# A nanobody against a clostridial ribonucleotide reductase activating protein

## The starting interface

The starting design is a 125-residue nanobody (VHH) that lays its long CDR3 loop along a strand of the target and rests its framework against neighboring helices. The target is the anaerobic ribonucleoside-triphosphate reductase activating protein from Clostridium, or possibly one domain of it. All structures and outcomes here are computed predictions, and none has been tested experimentally.

Target sequence: MNYAQIRKLDVTNGPNIRTTLFVSGCTHNCNGCFNKDQQNFNYGTPFTKETEDEFIKLTMNPMVKGVNILGGEPMQQIKDNTLLNLLRRIKKETKKPIWMWSGYTFEQIIDNPKRLELLKEVDVFNRWKI

Starting nanobody: EVQLLESGGGLVQPGGSLRLSCAASGRTSNIDFTGWFRQAPGKGREFVATIRWSDGSTYYGDSVKGRFTISRDNSKNTAYLQMNSLRAEDTAVYYCAALAIIDDTPDGTIYRLYWGQGTQVTVSS

This is the structural model for those sequences.
């Protein structure tokens, strides 16, 4: 899994101050997409174990009230368990709420067992209307 | 603040039937979907069936099509799963889930997810 950006103290997405991960890769081909680089799954930086550890440290900040998973399409990060392991770790170690954005509808997610595993770990699901 | 209570699980022989209930309480007016998911020992959670609250549209997982029927009773805020022709591979913990709308705009819809505690279904001779 690659990521485009981590915002340590994000005030523009969701309520309160949140730590935000922007994953790389999207196949939705949305009309009017402004960030075509983030459509590329190889764009940005590899999300390593060291990246995961640093992300957890950022979320431990008392000012951070939650975690956002955005980027390209988070529900396409299913080739391995990198995102799933991060979500489970956030729930266990920080207990802070997880918000996820996706272009998929609920019906489109539940037919894929790996996407369903991601959805189970999410507290709030934000569906973008295309 | 929606609570989901599953009931109707139990032990049944192959070829038998069970009916599961999922009663929703709390702020139920915003529920968009109610559904059933199952988790067998050593496996991930699998989609079983869902029903849209507003229009009654139903969706089924491939492994249960033709054998299971999801329905609802809006007056009781309850969804039902009628399980027929049960097989050993249907043995699992069955979880109720609900998607409640917190915000719906032209740009997107925000859902809060709720899960029940699960009810055991065992299909064994």
């Amino acid at each position: 899994m690659n990521y485009a950006q981590i915002r340590k103290l994000d005030v523009t997405n969701g309520p309160n101050i949140r730590t935000t991960l922007f994953v790389s890769g999207c196949t939705h081909n949305c009309n009017g997409c402004f960030n075509k680089d983030q459509q590329n799954f190889n764009y940005g930086t590899p999300f390593t174990k060291e990246t995961e550890d640093e992300f957890i440290k950022l979320t431990m900040n008392p000012m951070v009230k939650g975690v956002n998973i955005l980027g390209g399409e988070p529900m396409q990060q299913i080739k391995d368990n990198t995102l799933l392991n991060l979500l489970r770790r956030i729930k266990k170690e920080t207990k802070k709420p997880i918000w996820m954005w996706s272009g998929y509808t609920f019906e489109q997610i539940i037919d894929n067992p790996k996407r369903l595993e991601l959805l189970k770990e999410v507290d709030v699901f934000n569906r973008w209307k295309i | 603040e929606v609570q989901l209570l599953e009931s109707g699980g139990g032990l049944v022989q192959p070829g038998g039937s069970l009916r599961l209930s999922c009663a929703a309480s709390g702020r139920t007016s915003n529920i968009d979907f109610t559904g059933w998911f199952r988790q067998a020992p050593g496996k991930g959670r699998e989609f079983v069936a869902t029903i849209r609250w507003s229009d009654g549209s139903t969706y089924y997982g491939d492994s249960v099509k033709g054998r299971f029927t999801i329905s609802r009773d809006n007056s009781k805020n309850t969804a039902y799963l009628q399980m027929n022709s049960l097989r050993a591979e249907d043995t699992a913990v069955y979880y109720c889930a609900a998607l409640a709308i917190i915000d719906d705009t032209p740009d997107g819809t925000i859902y809060r997810l709720y899960w029940g505690q699960g009810t055991q279904v065992t299909v064994s001779s």

Numbering runs sequentially along each chain and follows no antibody scheme. In CDR3, the backbone of nanobody L113, Y111, T109 and D107 hydrogen-bonds to that of target D123, F125, R127 and K129, respectively, much as strands pair in a β-sheet. Nanobody D104 adds a salt bridge to target K129.

On the helical face, nanobody F33, T50 and L99 pack against target F106, while nanobody R52 forms a salt bridge with target E107. Framework residues F37 and F47 cover target I110. Each mutant below is compared with the parent sequence, meaning the best design up to that point.

## The CDR3 strand

The double mutant Y111->F/L113->Y alters both a tyrosine that packs on target F125 and a leucine that packs on target L119. Predicted affinity falls sharply. The mutant has no reliable docked position, so its contacts cannot be read, and the loss cannot be assigned to either the missing hydroxyl at 111 or the bulkier ring at 113.

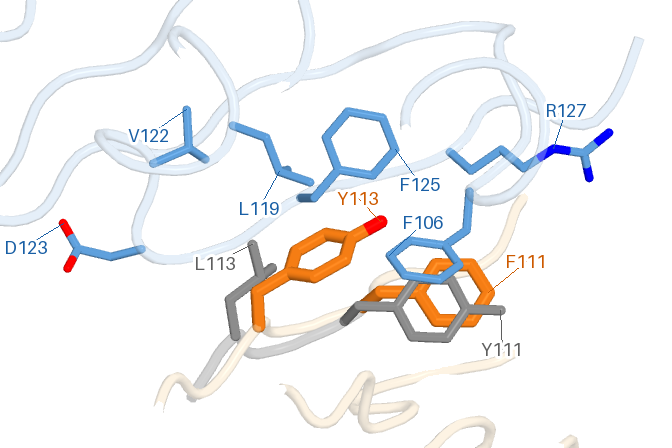
Y111->F/L113->Y is shown with target F106, L119, V122, D123, F125 and R127, with old side chains in gray, new ones in orange and target residues in blue. Only one of the repeated predictions is pictured each time, with dashes for its possible hydrogen bonds; the discussion ignores those that don't recur across predictions.

Y111->L changes the tyrosine alone, replacing its ring against target F125 with a branched aliphatic group. This is computed to be strongly unfavorable. Leucine keeps both the backbone hydrogen bond and the packing with F125, but nanobody I102 loses contact with target V124, and nanobody D107 loses its bond to target K129. These distant changes suggest that tyrosine helps hold the whole loop in shape.

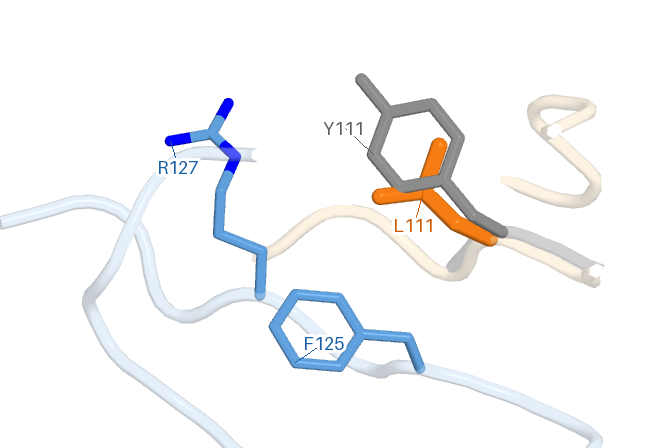
Y111->L is shown beside target F125 and R127.

G108->F adds a side chain where glycine only grazes target R127 and K129. Predicted affinity rises, and this mutant becomes the parent sequence. The new ring packs on target W128, and neighboring nanobody T109 gains a hydrogen bond to target K129. Covering part of a tryptophan buries nonpolar surface that glycine cannot reach, which probably accounts for the gain.

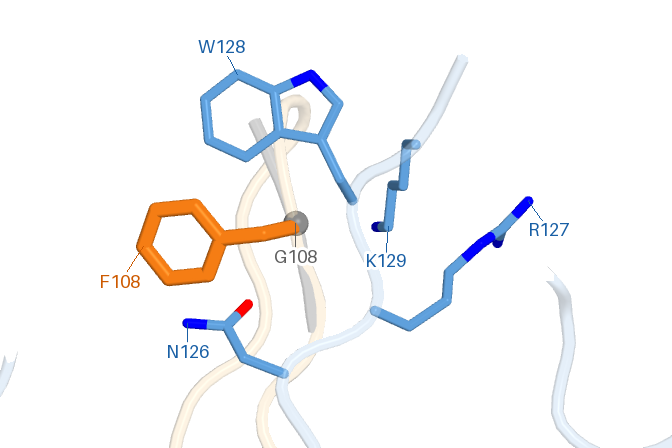
G108->F is shown with target N126, R127, W128 and K129.

T109->V removes the hydroxyl from a threonine that hydrogen-bonds to target K129 and pairs with the backbone of target R127. Predicted affinity is essentially unchanged, so threonine stays. Valine preserves the backbone bond and packs against both R127 and K129. The two side chains have similar branched shapes, and packing may compensate for the lost polar contact.

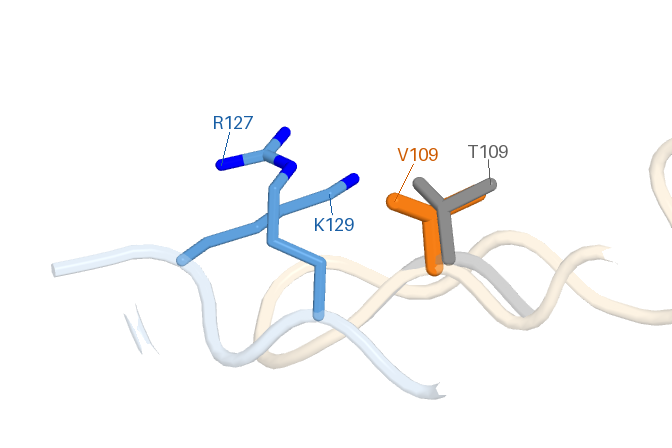
T109->V is shown next to target R127 and K129.

## CDR1 and the strand pairing

In CDR1, F33->M replaces a ring that lies against target F106 and E107. The mutation is predicted to stabilize the complex and joins F108 in the parent sequence. Methionine packs on F106 but no longer on E107. The contacts offer no clear explanation, although a flexible chain may fit this spot more easily than a rigid ring.

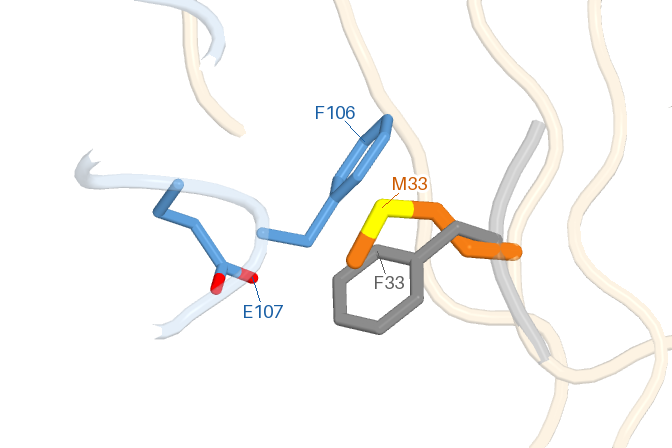
F33->M is shown against target F106 and E107.

Y111->L is now made in this new background, where the tyrosine's only steady contact is its backbone bond to target F125. Predicted affinity again drops steeply. Leucine retains that bond, so the direct contacts do not account for the loss. As before, a role for tyrosine in supporting the loop is plausible.

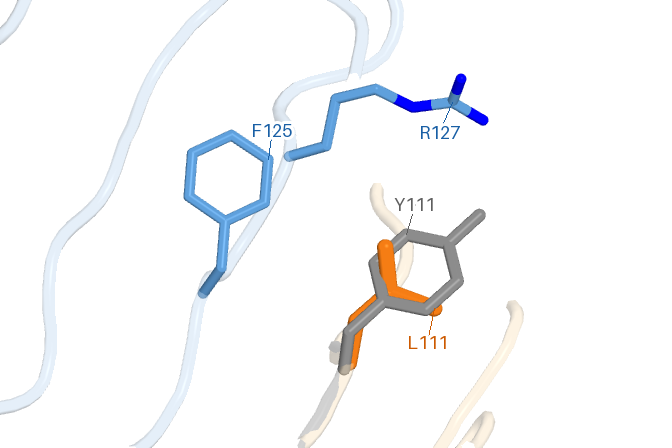
Y111->L is shown in the newer parent sequence, near target F125 and R127.

L113->N puts a polar amide in place of a leucine that now packs on target L119 and F125 and pairs with the backbone of target D123. The change is predicted to destabilize the complex severely. Asparagine keeps the pairing and adds a hydrogen bond to the backbone of target V122, while nanobody R112 gains contact with target V124. However, the packing on L119 and F125 disappears. A new hydrogen bond, which must compete with water, is probably poor compensation for a well-fitted hydrophobic side chain.

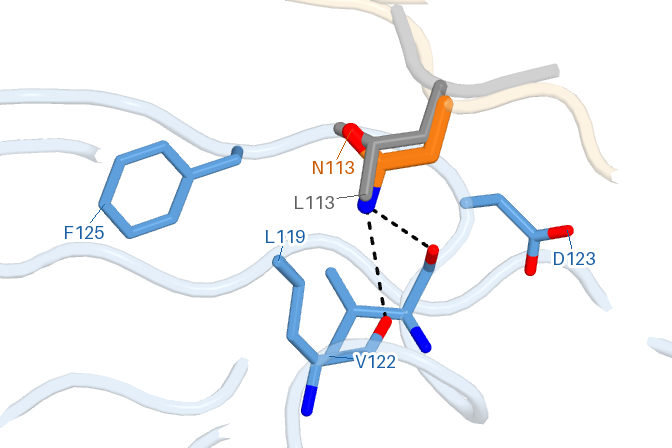
L113->N is shown among target L119, V122, D123 and F125.

D32->E lengthens an acidic CDR1 residue that has no consistent contact with the target. The computed effect is neutral, and aspartate is retained. Glutamate also makes no lasting contact, so the interface has little means of distinguishing the two.

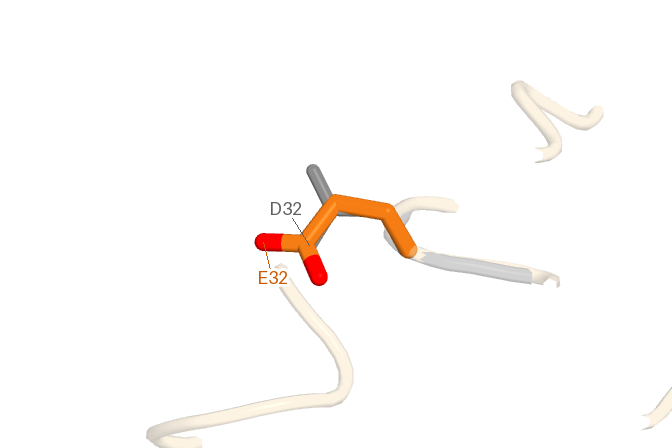
D32->E is shown with no target residue close enough to be drawn.

## Along the CDR3 loop

I102->L moves the branch point of a side chain that packs on target V124. Predicted affinity holds steady, and the parent sequence is kept. Leucine packs on the same valine, suggesting that this contact accepts either nonpolar shape.

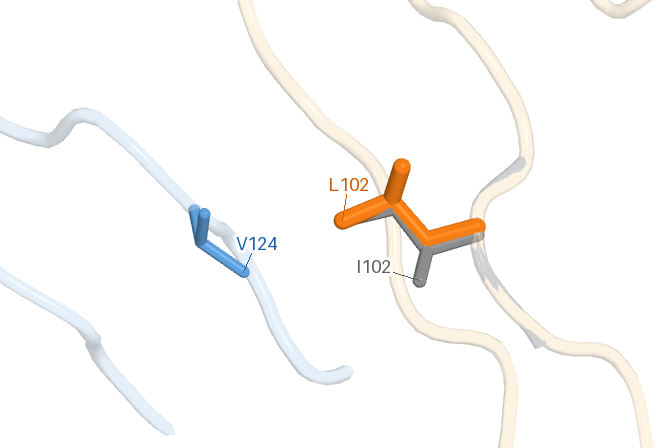
I102->L is shown beside target V124.

I110->Y/L113->Y introduces two aromatic rings. Nanobody I110 packs on target W99 and N126, and nanobody L113 on target L119 and F125. The pair is computed to be highly unfavorable, and no dependable binding pose emerges. Both mutants containing Y113 behave this way, which makes crowding at 113 a reasonable suspicion. Each carries a second mutation, however, so the cause remains unresolved.

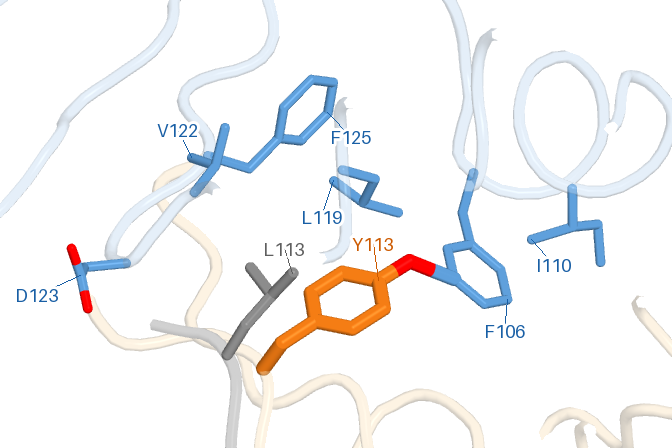
The L113->Y mutation of this pair is shown with target F106, I110, L119, V122, D123 and F125.

Y111->V places a small, β-branched residue at the position that pairs with the backbone of target F125. A large fall in predicted affinity follows. Valine maintains the backbone bond and even packs on F125, so the contacts again leave the loss unexplained. Valine generally suits β-strands, yet strand preference and hydrophobicity together appear insufficient to replace tyrosine here.

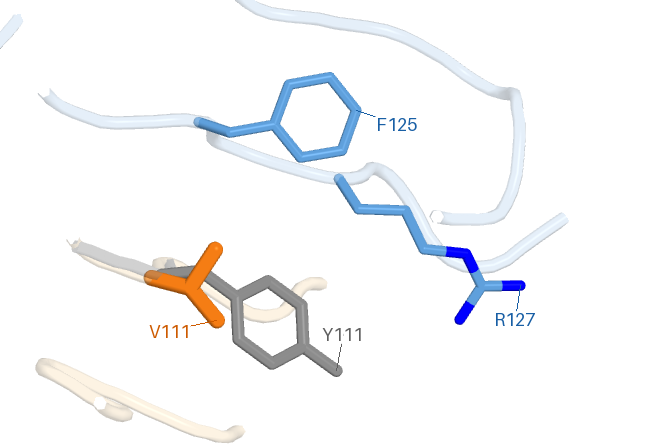
Y111->V is shown near target F125 and R127.

D107->E extends a nanobody residue that meets target K129 through its backbone. The mutation is predicted neither to stabilize nor to destabilize the complex, and it is not carried forward. Glutamate makes the same backbone bond and carries the same charge, so the extra length probably matters little.

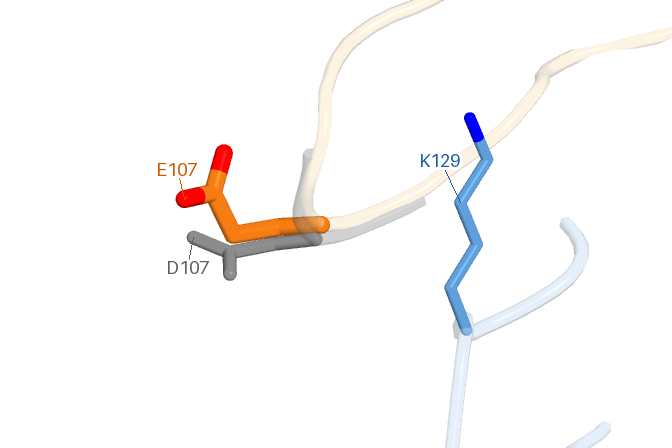
D107->E is shown next to target K129.

F108->W enlarges the ring introduced earlier, which in the current parent sequence only brushes target N126 through K129. Predicted affinity stays about level, leaving phenylalanine in place. Tryptophan packs on target W128, as phenylalanine did when first introduced. One ring seems enough to capture the benefit available here.

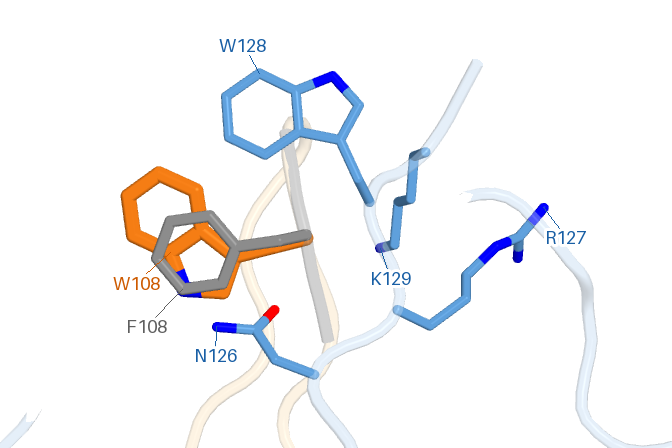
F108->W is shown with target N126, R127, W128 and K129.

I110->T makes the nanobody residue lying against target W99 and N126 smaller and more polar. The mutant is computed to be about as favorable as the parent sequence and is set aside. Threonine packs on N126 and hydrogen-bonds to it, but loses W99. The contact of nanobody I102 with target V124 and the bond from nanobody T109 to target K129 also disappear. The gain and losses may cancel, and the site evidently tolerates a polar group.

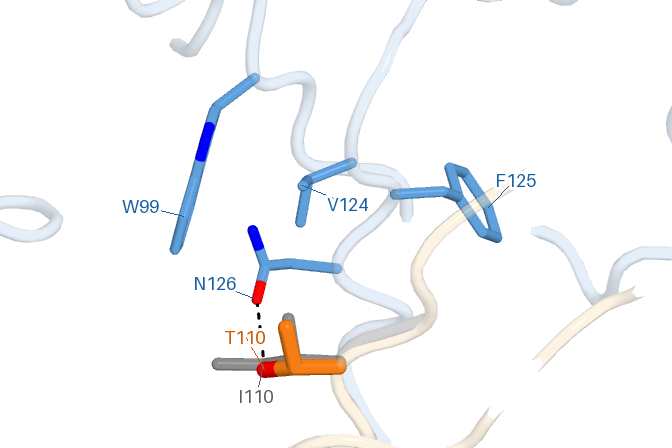
I110->T is shown with target W99, V124, F125 and N126.

R112->Y replaces an arginine that makes only glancing contact with target D123 and V124. There is no appreciable shift in predicted affinity, so arginine remains. Tyrosine does pack on V124, but nanobody I102 already touches that valine, and further coverage may add little.

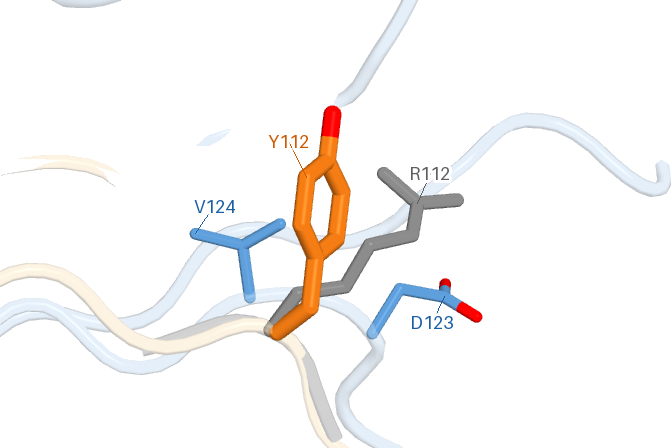
R112->Y is shown beside target D123 and V124.

## The helical face and the strand beside it

L99->Y puts a larger, aromatic side chain where the nanobody's leucine packs on target F106. Predicted affinity falls, and leucine is kept. Tyrosine still touches F106. Nanobody Y111 and L113 now reach it too, and L113 also meets target V122, but nanobody M33 loses its contact with F106. The ring probably forces a less comfortable arrangement around F106, showing that added contacts need not mean a better fit.

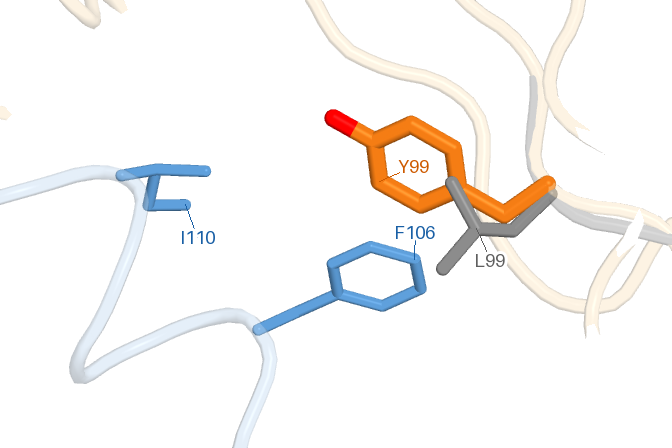
L99->Y is shown against target F106 and I110.

M33->K/I110->R brings positive charges to two nonpolar nanobody positions: M33 packs on target F106, and I110 on target W99 and N126. Together the mutations are predicted to stabilize the complex, and both enter the parent sequence. K33 gives up the F106 contact and forms a salt bridge with target E107, while nanobody R52 loses its own bridge to that residue. R110 packs on target W99, V124 and N126 and hydrogen-bonds to N126, although the bond from nanobody T109 to target K129 is lost.

Lysine suits the nearby acid, and arginine can combine packing like that of isoleucine with a hydrogen bond like that of threonine. Either could explain the gain, since neither mutation is made alone.

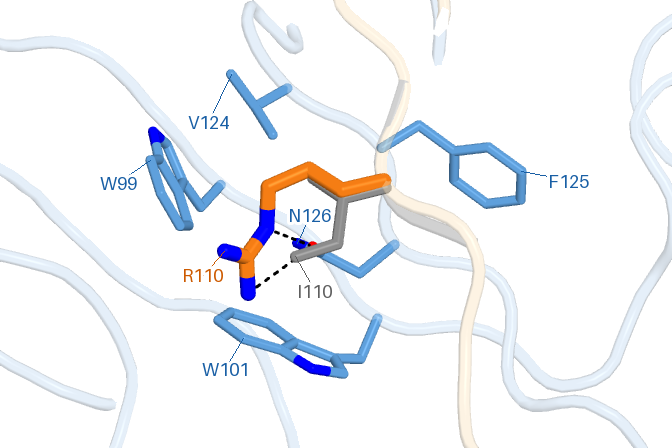
The I110->R mutation of this pair is shown with target W99, W101, V124, F125 and N126.

## What the target favors

The best design overall carries F33->K/G108->F/I110->R. Its interface is modelled with confidence, and its predicted affinity is far higher than that of the starting nanobody.

Final nanobody: EVQLLESGGGLVQPGGSLRLSCAASGRTSNIDKTGWFRQAPGKGREFVATIRWSDGSTYYGDSVKGRFTISRDNSKNTAYLQMNSLRAEDTAVYYCAALAIIDDTPDFTRYRLYWGQGTQVTVSS

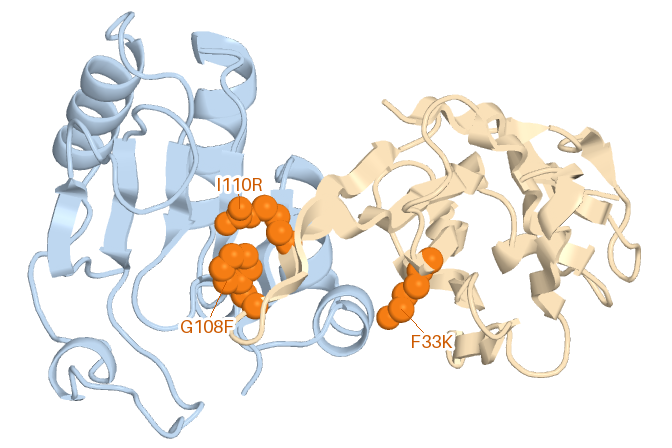
The whole final complex is shown with the target in pale blue, the nanobody in pale orange and the side chains that differ from the start as orange spheres.

The predictions favor a CDR3 that pairs its backbone with target D123 through K129, with tyrosine at nanobody position 111 beside target F125 and leucine at 113 against target L119. They also favor an aromatic ring at 108, near target W128, and leucine at 99 against target F106. Lysine at 33, facing target E107, and arginine at 110, across target W99, V124 and N126, are favored as a pair.

Nanobody F37 and F47 cover the target's nonpolar I110, and nanobody D104 keeps its salt bridge to target K129, although these positions are never varied. The substitutions tried at nanobody positions 32, 102, 107, 109 and 112 make little predicted difference.

The changes to avoid, according to the predictions, are leucine or valine at 111, asparagine at 113 and tyrosine at 99. Tyrosine at 113 is also suspect, though it appears only in double mutants. Preserving the backbone pairing is not enough for high predicted affinity, because the side chains at 111 and 113 must also fit.